Designing a small helical binder for Arp2/3 complex subunit 5

The surface this binder covers is mostly helical, a stretch of leucines, isoleucines and aromatic rings with glutamates and a short loop along its edges. It belongs to actin-related protein 2/3 complex subunit 5, part of the complex that starts branches on actin filaments.

The target sequence: MLRAFHAALRNSPVNTKNQAVKERAQGVVLKVLTNFKSSEIEQAVQSLDRNGIDLLMKYIYKGFEKPTENSSAVLLQWHEKALAVGGLGSIIRVLTARKTV

The starting design, a 72-residue minibinder: MREYESDEEIIEALERLAEENGNDEVAARLAKFYKLIIRALEEMAANGDEEEAERLRSRYRRAFNEVIKELQ

Predicted complex (target, then binder):
């Protein structure tokens, strides 16, 4: 689980304008997040550096904008843990970021 | 400034900040984000996780009150 999580974030297409590539990456990340047990989320979030937290928060925000069936609970669980690590500043940084996912 | 106790009050405060500060885009995006969070919490409650949704709602209300203080 943790290897797939880090790989999905490492390969994020933040430097492209190709929306099909970005949407595919979003789908991969959401599937990875859904596969974690609730008890494993805090450890996974704590394994990220600040750039990783900000990237995760960008994917979660995009997921809230375009929810899929039953994704709301998964996204909320991850967002709470990510917010605890990234602080209130991570909310602002996602909303003002120039590079998006 | 007092702390806001309802979701409607937080939304109104953020929308007011967006208008008063020359349509501050950050405040407007925060209002949108809070509405998305509330929708997700309502979905969680509707799916049977009402206690967890209420716990999270309280945490987000506190977080957004702090964000509003920082914008003022």
């Amino acid at each position: 689980m943790l290897r797939a999580f880090h790989a999905a974030l490492r390969n994020s297409p933040v430097n492209t304008k190709n929306q099909a590539v970005k949407e595919r990456a979003q789908g991969v990340v959401l599937k990875v997040l859904t596969n974690f047990k609730s008890s494993e989320i805090e450890q996974a979030v704590q394994s990220l550096d600040r750039n990783g937290i900000d990237l995760l928060m960008k994917y979660i925000y995009k997921g809230f904008e375009k929810p899929t069936e039953n994704s709301s609970a998964v996204l909320l669980q991850w967002h709470e843990k990510a917010l605890a690590v990234g602080g209130l500043g991570s909310i602002i940084r996602v909303l003002t970021a120039r590079k998006t996912v | 400034m007092r702390e806001y106790e309802s979701d409607e009050e937080i939304i109104e405060a953020l929308e007011r900040l967006a208008e008063e500060n020359g349509n501050d885009e950050v405040a407007a995006r925060l209002a949108k984000f809070y509405k998305l969070i509330i929708r997700a919490l309502e979905e969680m409650a509707a799916n049977g996780d009402e206690e967890e949704a209420e716990r999270l709602r309280s945490r987000y209300r506190r977080a957004f009150n702090e964000v509003i203080k920082e914008l003022q």

All the structures and binding effects described here are computed predictions, not measurements.

The binder meets the target with two of its helices. Helix 2 runs from target I92 and L95, past Y61 and F64, to S72 and L76. Helix 3 lies against target H79, E80 and L88. Each mutant is built on the best design so far, called the reference, and compared with it.

The first mutant is R29Y, which, from what the model says, likely diminishes binding by a wide margin. In the reference, binder R29 on helix 2 rests against target L95 and hydrogen bonds to its backbone. A rigid tyrosine may be unable to copy what the long, flexible arginine does there, but the mutant cannot be placed reliably on the target, so its contacts are unknown. The starting design remains the reference.

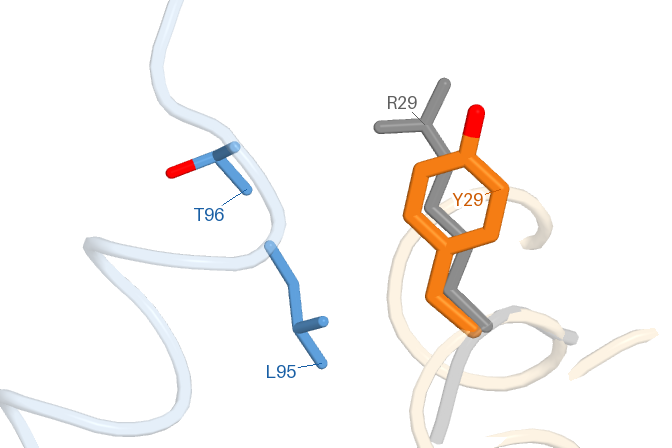
R29Y beside target L95 and T96, with the old side chain in gray, the new one in orange and target residues in blue. Only one of the repeated predictions is pictured each time, with dashes for its possible hydrogen bonds; some don't hold up in repeat predictions, and the text doesn't count them.

With K32R and Y60H together, predicted engagement of the target wanes sharply. On helix 2, binder K32 forms a salt bridge with target E65, whereas the arginine hydrogen bonds to target Y61 instead. On helix 3, histidine keeps the tyrosine's hydrogen bond to target H79 but loses the close packing against it. Binder R39 also loses a hydrogen bond to the target backbone. Any of these losses could contribute, and neither change is kept.

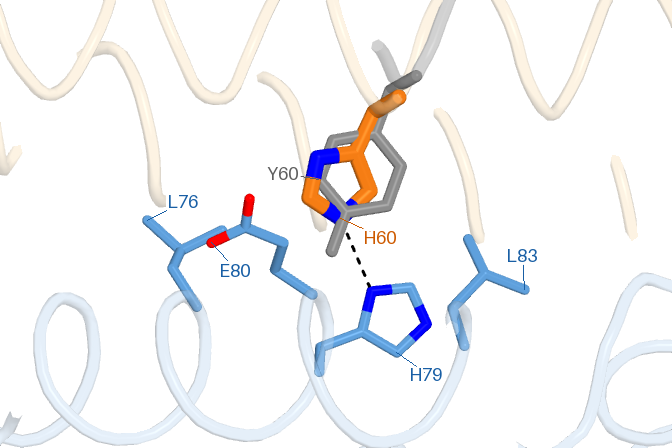
Y60H with target L76, H79, E80 and L83.

Next comes the binder carrying V26L, which is predicted to outperform the reference in binding the target. The valine on helix 2 only grazes target I92 and T96. Leucine, longer by one carbon, settles against target I92 and L95. Covering more of this hydrophobic patch probably explains the gain, even though binder E66 loses its contact with target L88. The V26L mutant becomes the reference.

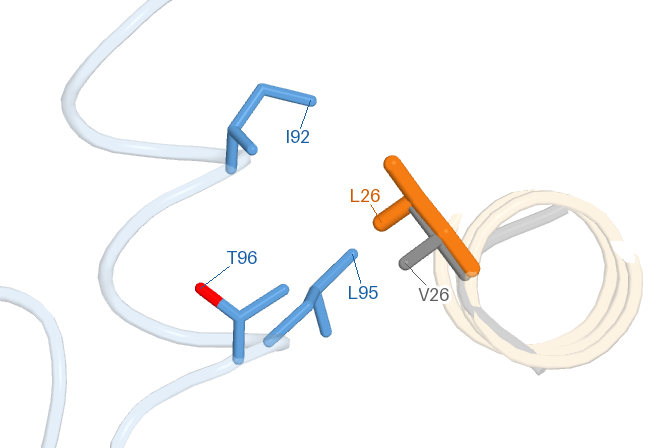
V26L with target I92, L95 and T96.

R39W: a worse binder, by prediction. Binder R39 reaches from helix 2 to hydrogen bond with the backbone of target F64, while tryptophan finds no lasting contact with the target. The likely lesson is that a large ring is a poor trade for a flexible polar group that already has a partner. R39 stays.

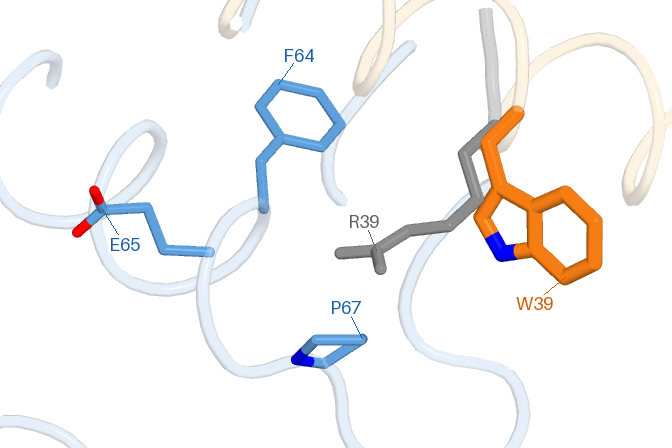
R39W with target F64, E65 and P67.

Computationally, the binder carrying L30Y and F64V binds very unfavorably compared with the reference. Binder L30 on helix 2 sits against target I92 and L95, and the binder's own F64, on helix 3, just brushes target I91. Tyrosine might crowd the first site, and valine might leave a hollow at the second. With no trustworthy arrangement for the mutant complex, these are only guesses. Both changes are dropped.

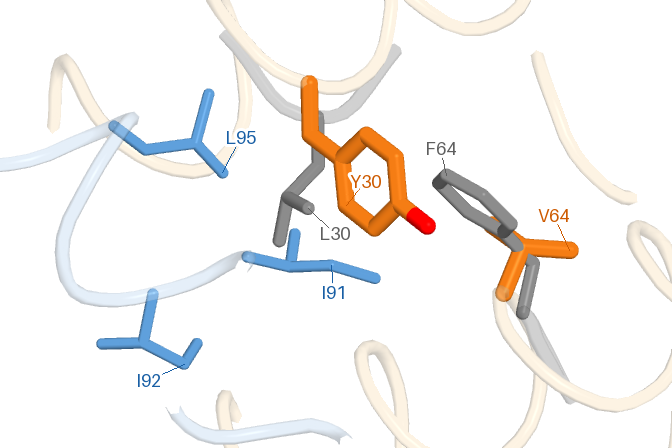
Binder changes L30Y and F64V with target I91, I92 and L95.

There is reason to expect that A28L and V67L together make binding stronger. Binder position 28, on helix 2, has no consistent target contact as either alanine or leucine. On helix 3, V67 meets only target L88, but L67 reaches I91 and I92 as well. That wider hydrophobic contact is a plausible explanation, although the pair does not reveal each change's share. Both join V26L in the new reference.

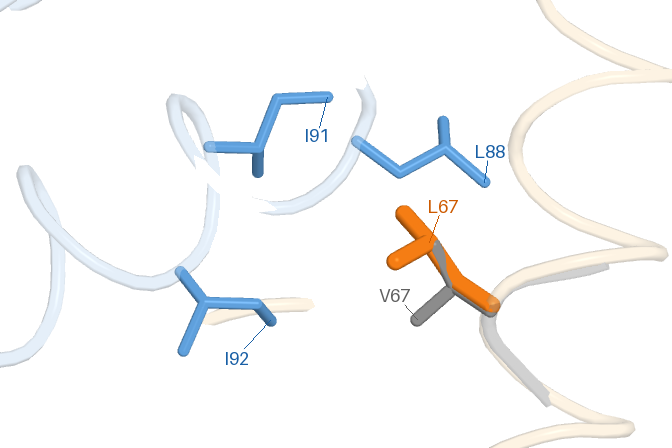
V67L with target L88, I91 and I92.

According to the model, R55A likely has little effect on binding. Alanine removes a salt bridge from helix 3 to target E80, but binder R59 still pairs with that glutamate, which may make R55 dispensable. Contacts also shift along helix 2, where binder R39 lets go of target F64 and P67 while binder E43 picks up target N70 and S71. The reference is unchanged.

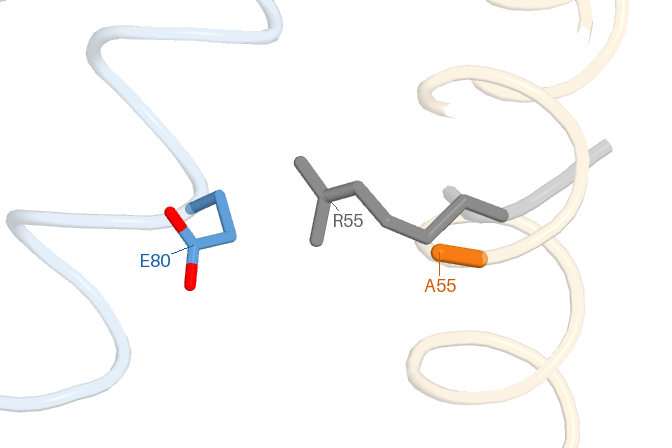
R55A with target E80.

Modelled engagement of the target by the mutant with F33N and L41G declines. Binder F33, on helix 2, nestles among target Y61, F64, H79 and I91. The smaller, polar asparagine retains only Y61, to which it hydrogen bonds. Farther along the helix, glycine gives up most of the contact that L41 makes with target L76. Both changes strip away hydrophobic surface, so this mutant alone cannot assign the blame. It is set aside.

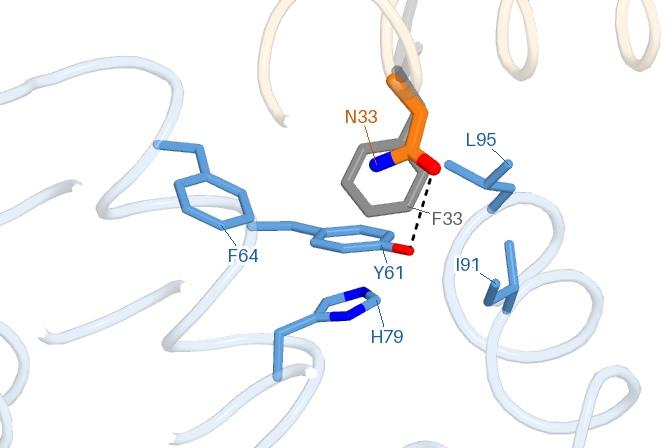
F33N with target Y61, F64, H79, I91 and L95.

The binder carrying D49Q and Y60H roughly matches the reference in predicted binding. Binder position 49, in a loop, goes from no regular contact to a light touch on target A73. H60 loses the tyrosine's hydrogen bond to the backbone of target E80, but this time it both packs against and hydrogen bonds to target H79. Keeping that fit may be why this pair is tolerated when the earlier pair with Y60H is not. Neither change is carried forward.

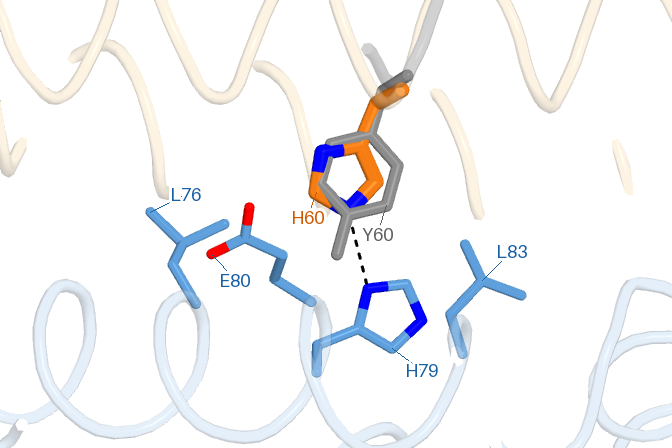
Y60H with target L76, H79, E80 and L83.

F33N with Y60H: a much worse binder in the prediction. Of the target residues around binder position 33, the asparagine again holds only Y61, and H60 now scarcely reaches target H79. The salt bridge from binder K32 to target E65 goes too. Because F33 and Y60 both lean on H79 in the reference, changing the two leaves it largely uncovered, which may add to the cost. The reference stands.

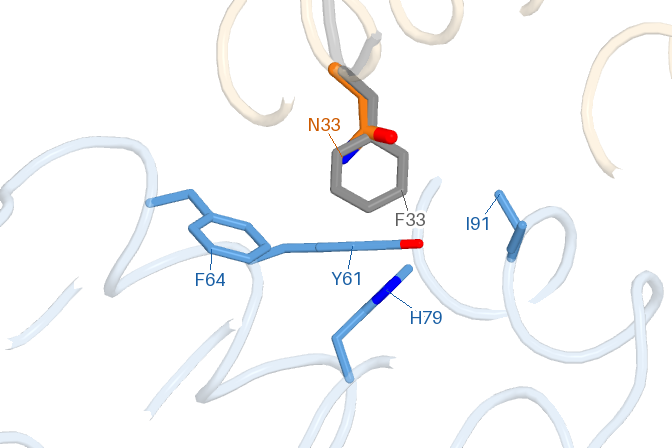
F33N with target Y61, F64, H79 and I91.

In the calculations, the binder carrying D24G and K32R binds comparably to the reference. Binder position 24 lies in a loop and has no stable target contact before or after. The arginine at 32 loses the salt bridge to target E65 and finds no steady replacement, while binder I37 gains a contact with target F64. This suggests that the salt bridge is not essential. The changes are not adopted.

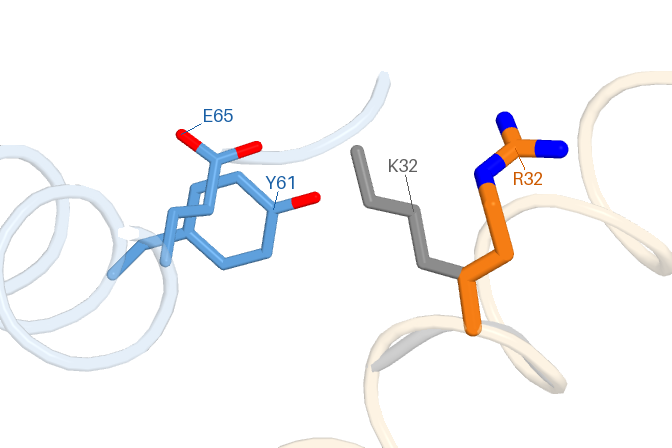
K32R with target Y61 and E65.

There is reason to expect that F33N alone makes binding far weaker. The asparagine touches target Y61 but gives up F64, H79 and I91. Other binder residues suffer too, with K32 losing target E65, L36 losing target Y61, and Y60 losing its hydrogen bond to the backbone of target E80. Here the loss can be assigned to a single change. The phenylalanine ring appears to fill a central hydrophobic site and help seat its neighbors, and it stays in the reference.

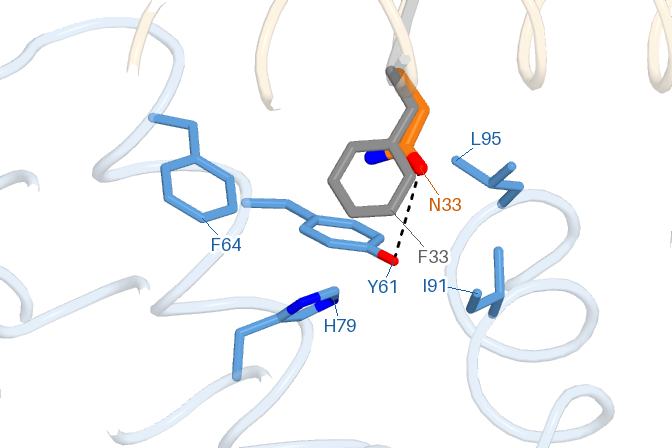
F33N with target Y61, F64, H79, I91 and L95.

Going by the model, L41G alone likely leaves binding about where it is. Most of this position's contact with target L76 disappears, but binder A40 and M44 still cover that leucine, and A40 gains a contact with target S72. Such overlap may explain the tolerance. It also points to F33N as the likelier source of the loss when the two changes are paired. The reference keeps L41.

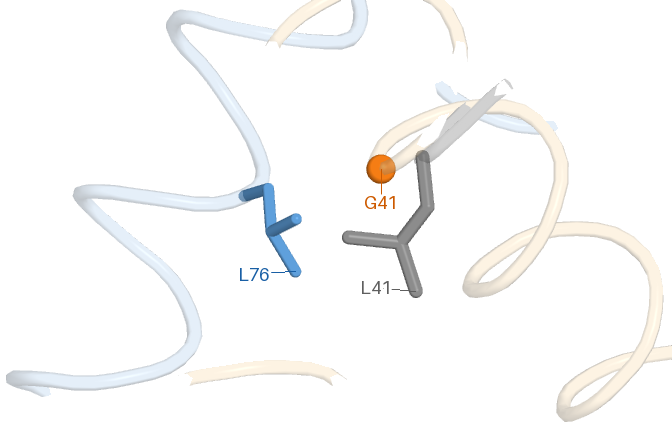
L41G with target L76.

For the mutant with F33N and E70M, computed engagement of the target weakens. Binder N33 hydrogen bonds to target Y61 and touches L95, but again misses F64, H79 and I91. On helix 3, methionine skims target L88, where the glutamate makes no lasting contact. The drop is smaller than for F33N alone. Both of the milder F33N mutants have the hydrogen bond to Y61, which may offer partial compensation. Neither change is kept.

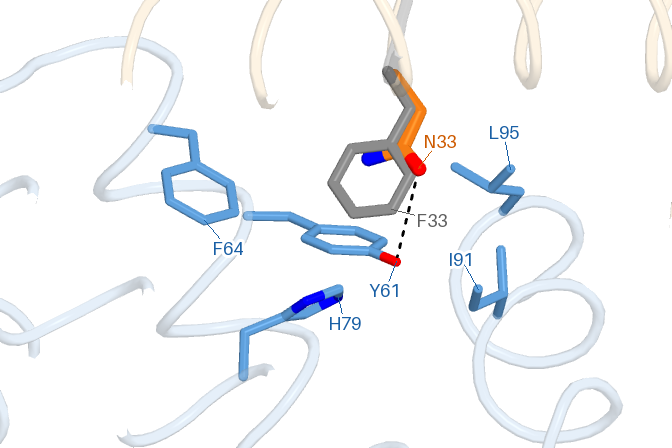
F33N with target Y61, F64, H79, I91 and L95.

The binder carrying only K32R is predicted to match the reference in binding the target. Arginine keeps the salt bridge to target E65, lies against that residue and adds a hydrogen bond to target Y61, yet the extra contacts bring no clear gain, and K32 stays. The large loss from pairing K32R with Y60H remains unexplained, since each is tolerated in another setting. It could reflect the combination or the earlier reference on which it is built.

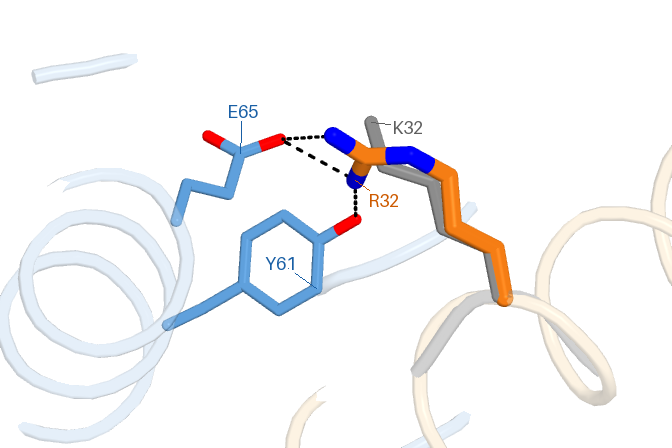
K32R with target Y61 and E65.

L41G with E70M: no appreciable change in expected binding. Glycine again leaves only a trace of contact with target L76, and methionine only just reaches target L88. Binder I37 now lies against target F64 and L76, perhaps making up for the missing leucine, while binder E43 loses its hydrogen bond to target S72. The reference stays as it is.

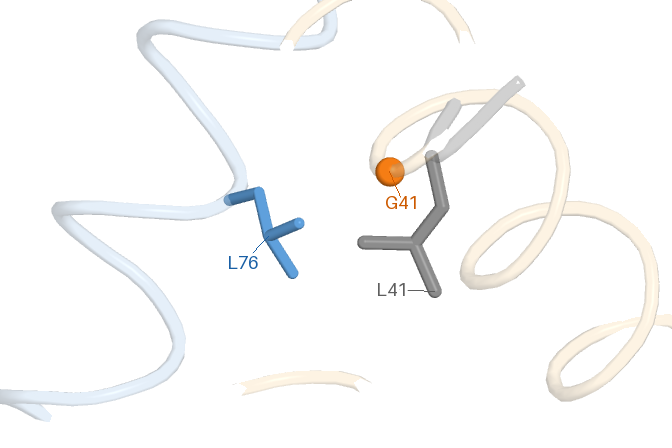
L41G with target L76.

Computationally, the binder carrying E51G binds on a par with the reference. Binder position 51 is on helix 3, and neither residue makes a persistent contact with the target. Glycine can destabilize a helix, but no such cost is evident in this comparison. The change is not kept.

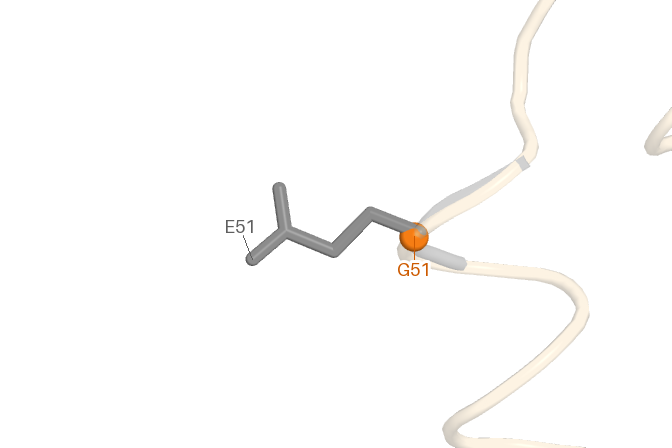
E51G, with no target residue near enough to be drawn.

The best design overall carries V26L, A28L and V67L. It is predicted to bind far better than the starting design, and its interface is modelled with confidence.

Its sequence: MREYESDEEIIEALERLAEENGNDELALRLAKFYKLIIRALEEMAANGDEEEAERLRSRYRRAFNELIKELQ

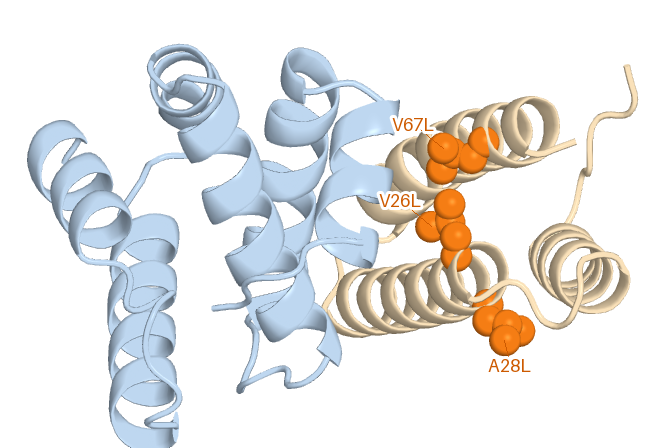
The final complex, with the target in pale blue, the binder in pale orange and the side chains of V26L, A28L and V67L as orange spheres.

For this target, the predictions favor a hydrophobic center with well-filled space beside it. Binder position 33 does best with its phenylalanine, which spans target Y61, F64, H79 and I91. Leucines at binder positions 26, 30 and 67 cover the patch formed by target L88, I91, I92 and L95. The case for leucine over valine is direct at 26, while the gain at 67 comes together with A28L.

Around that center, the predictions favor arginines at binder positions 29 and 39, where they hydrogen bond to the target backbone, and a ring at 60 that both packs against and hydrogen bonds to target H79. Binder positions 32, 41, 51 and 55 accept the single changes tried without improving. The changes to avoid are a small polar residue like asparagine at 33, aromatic replacements for the two backbone-binding arginines, and the pairs L30Y with F64V and K32R with Y60H.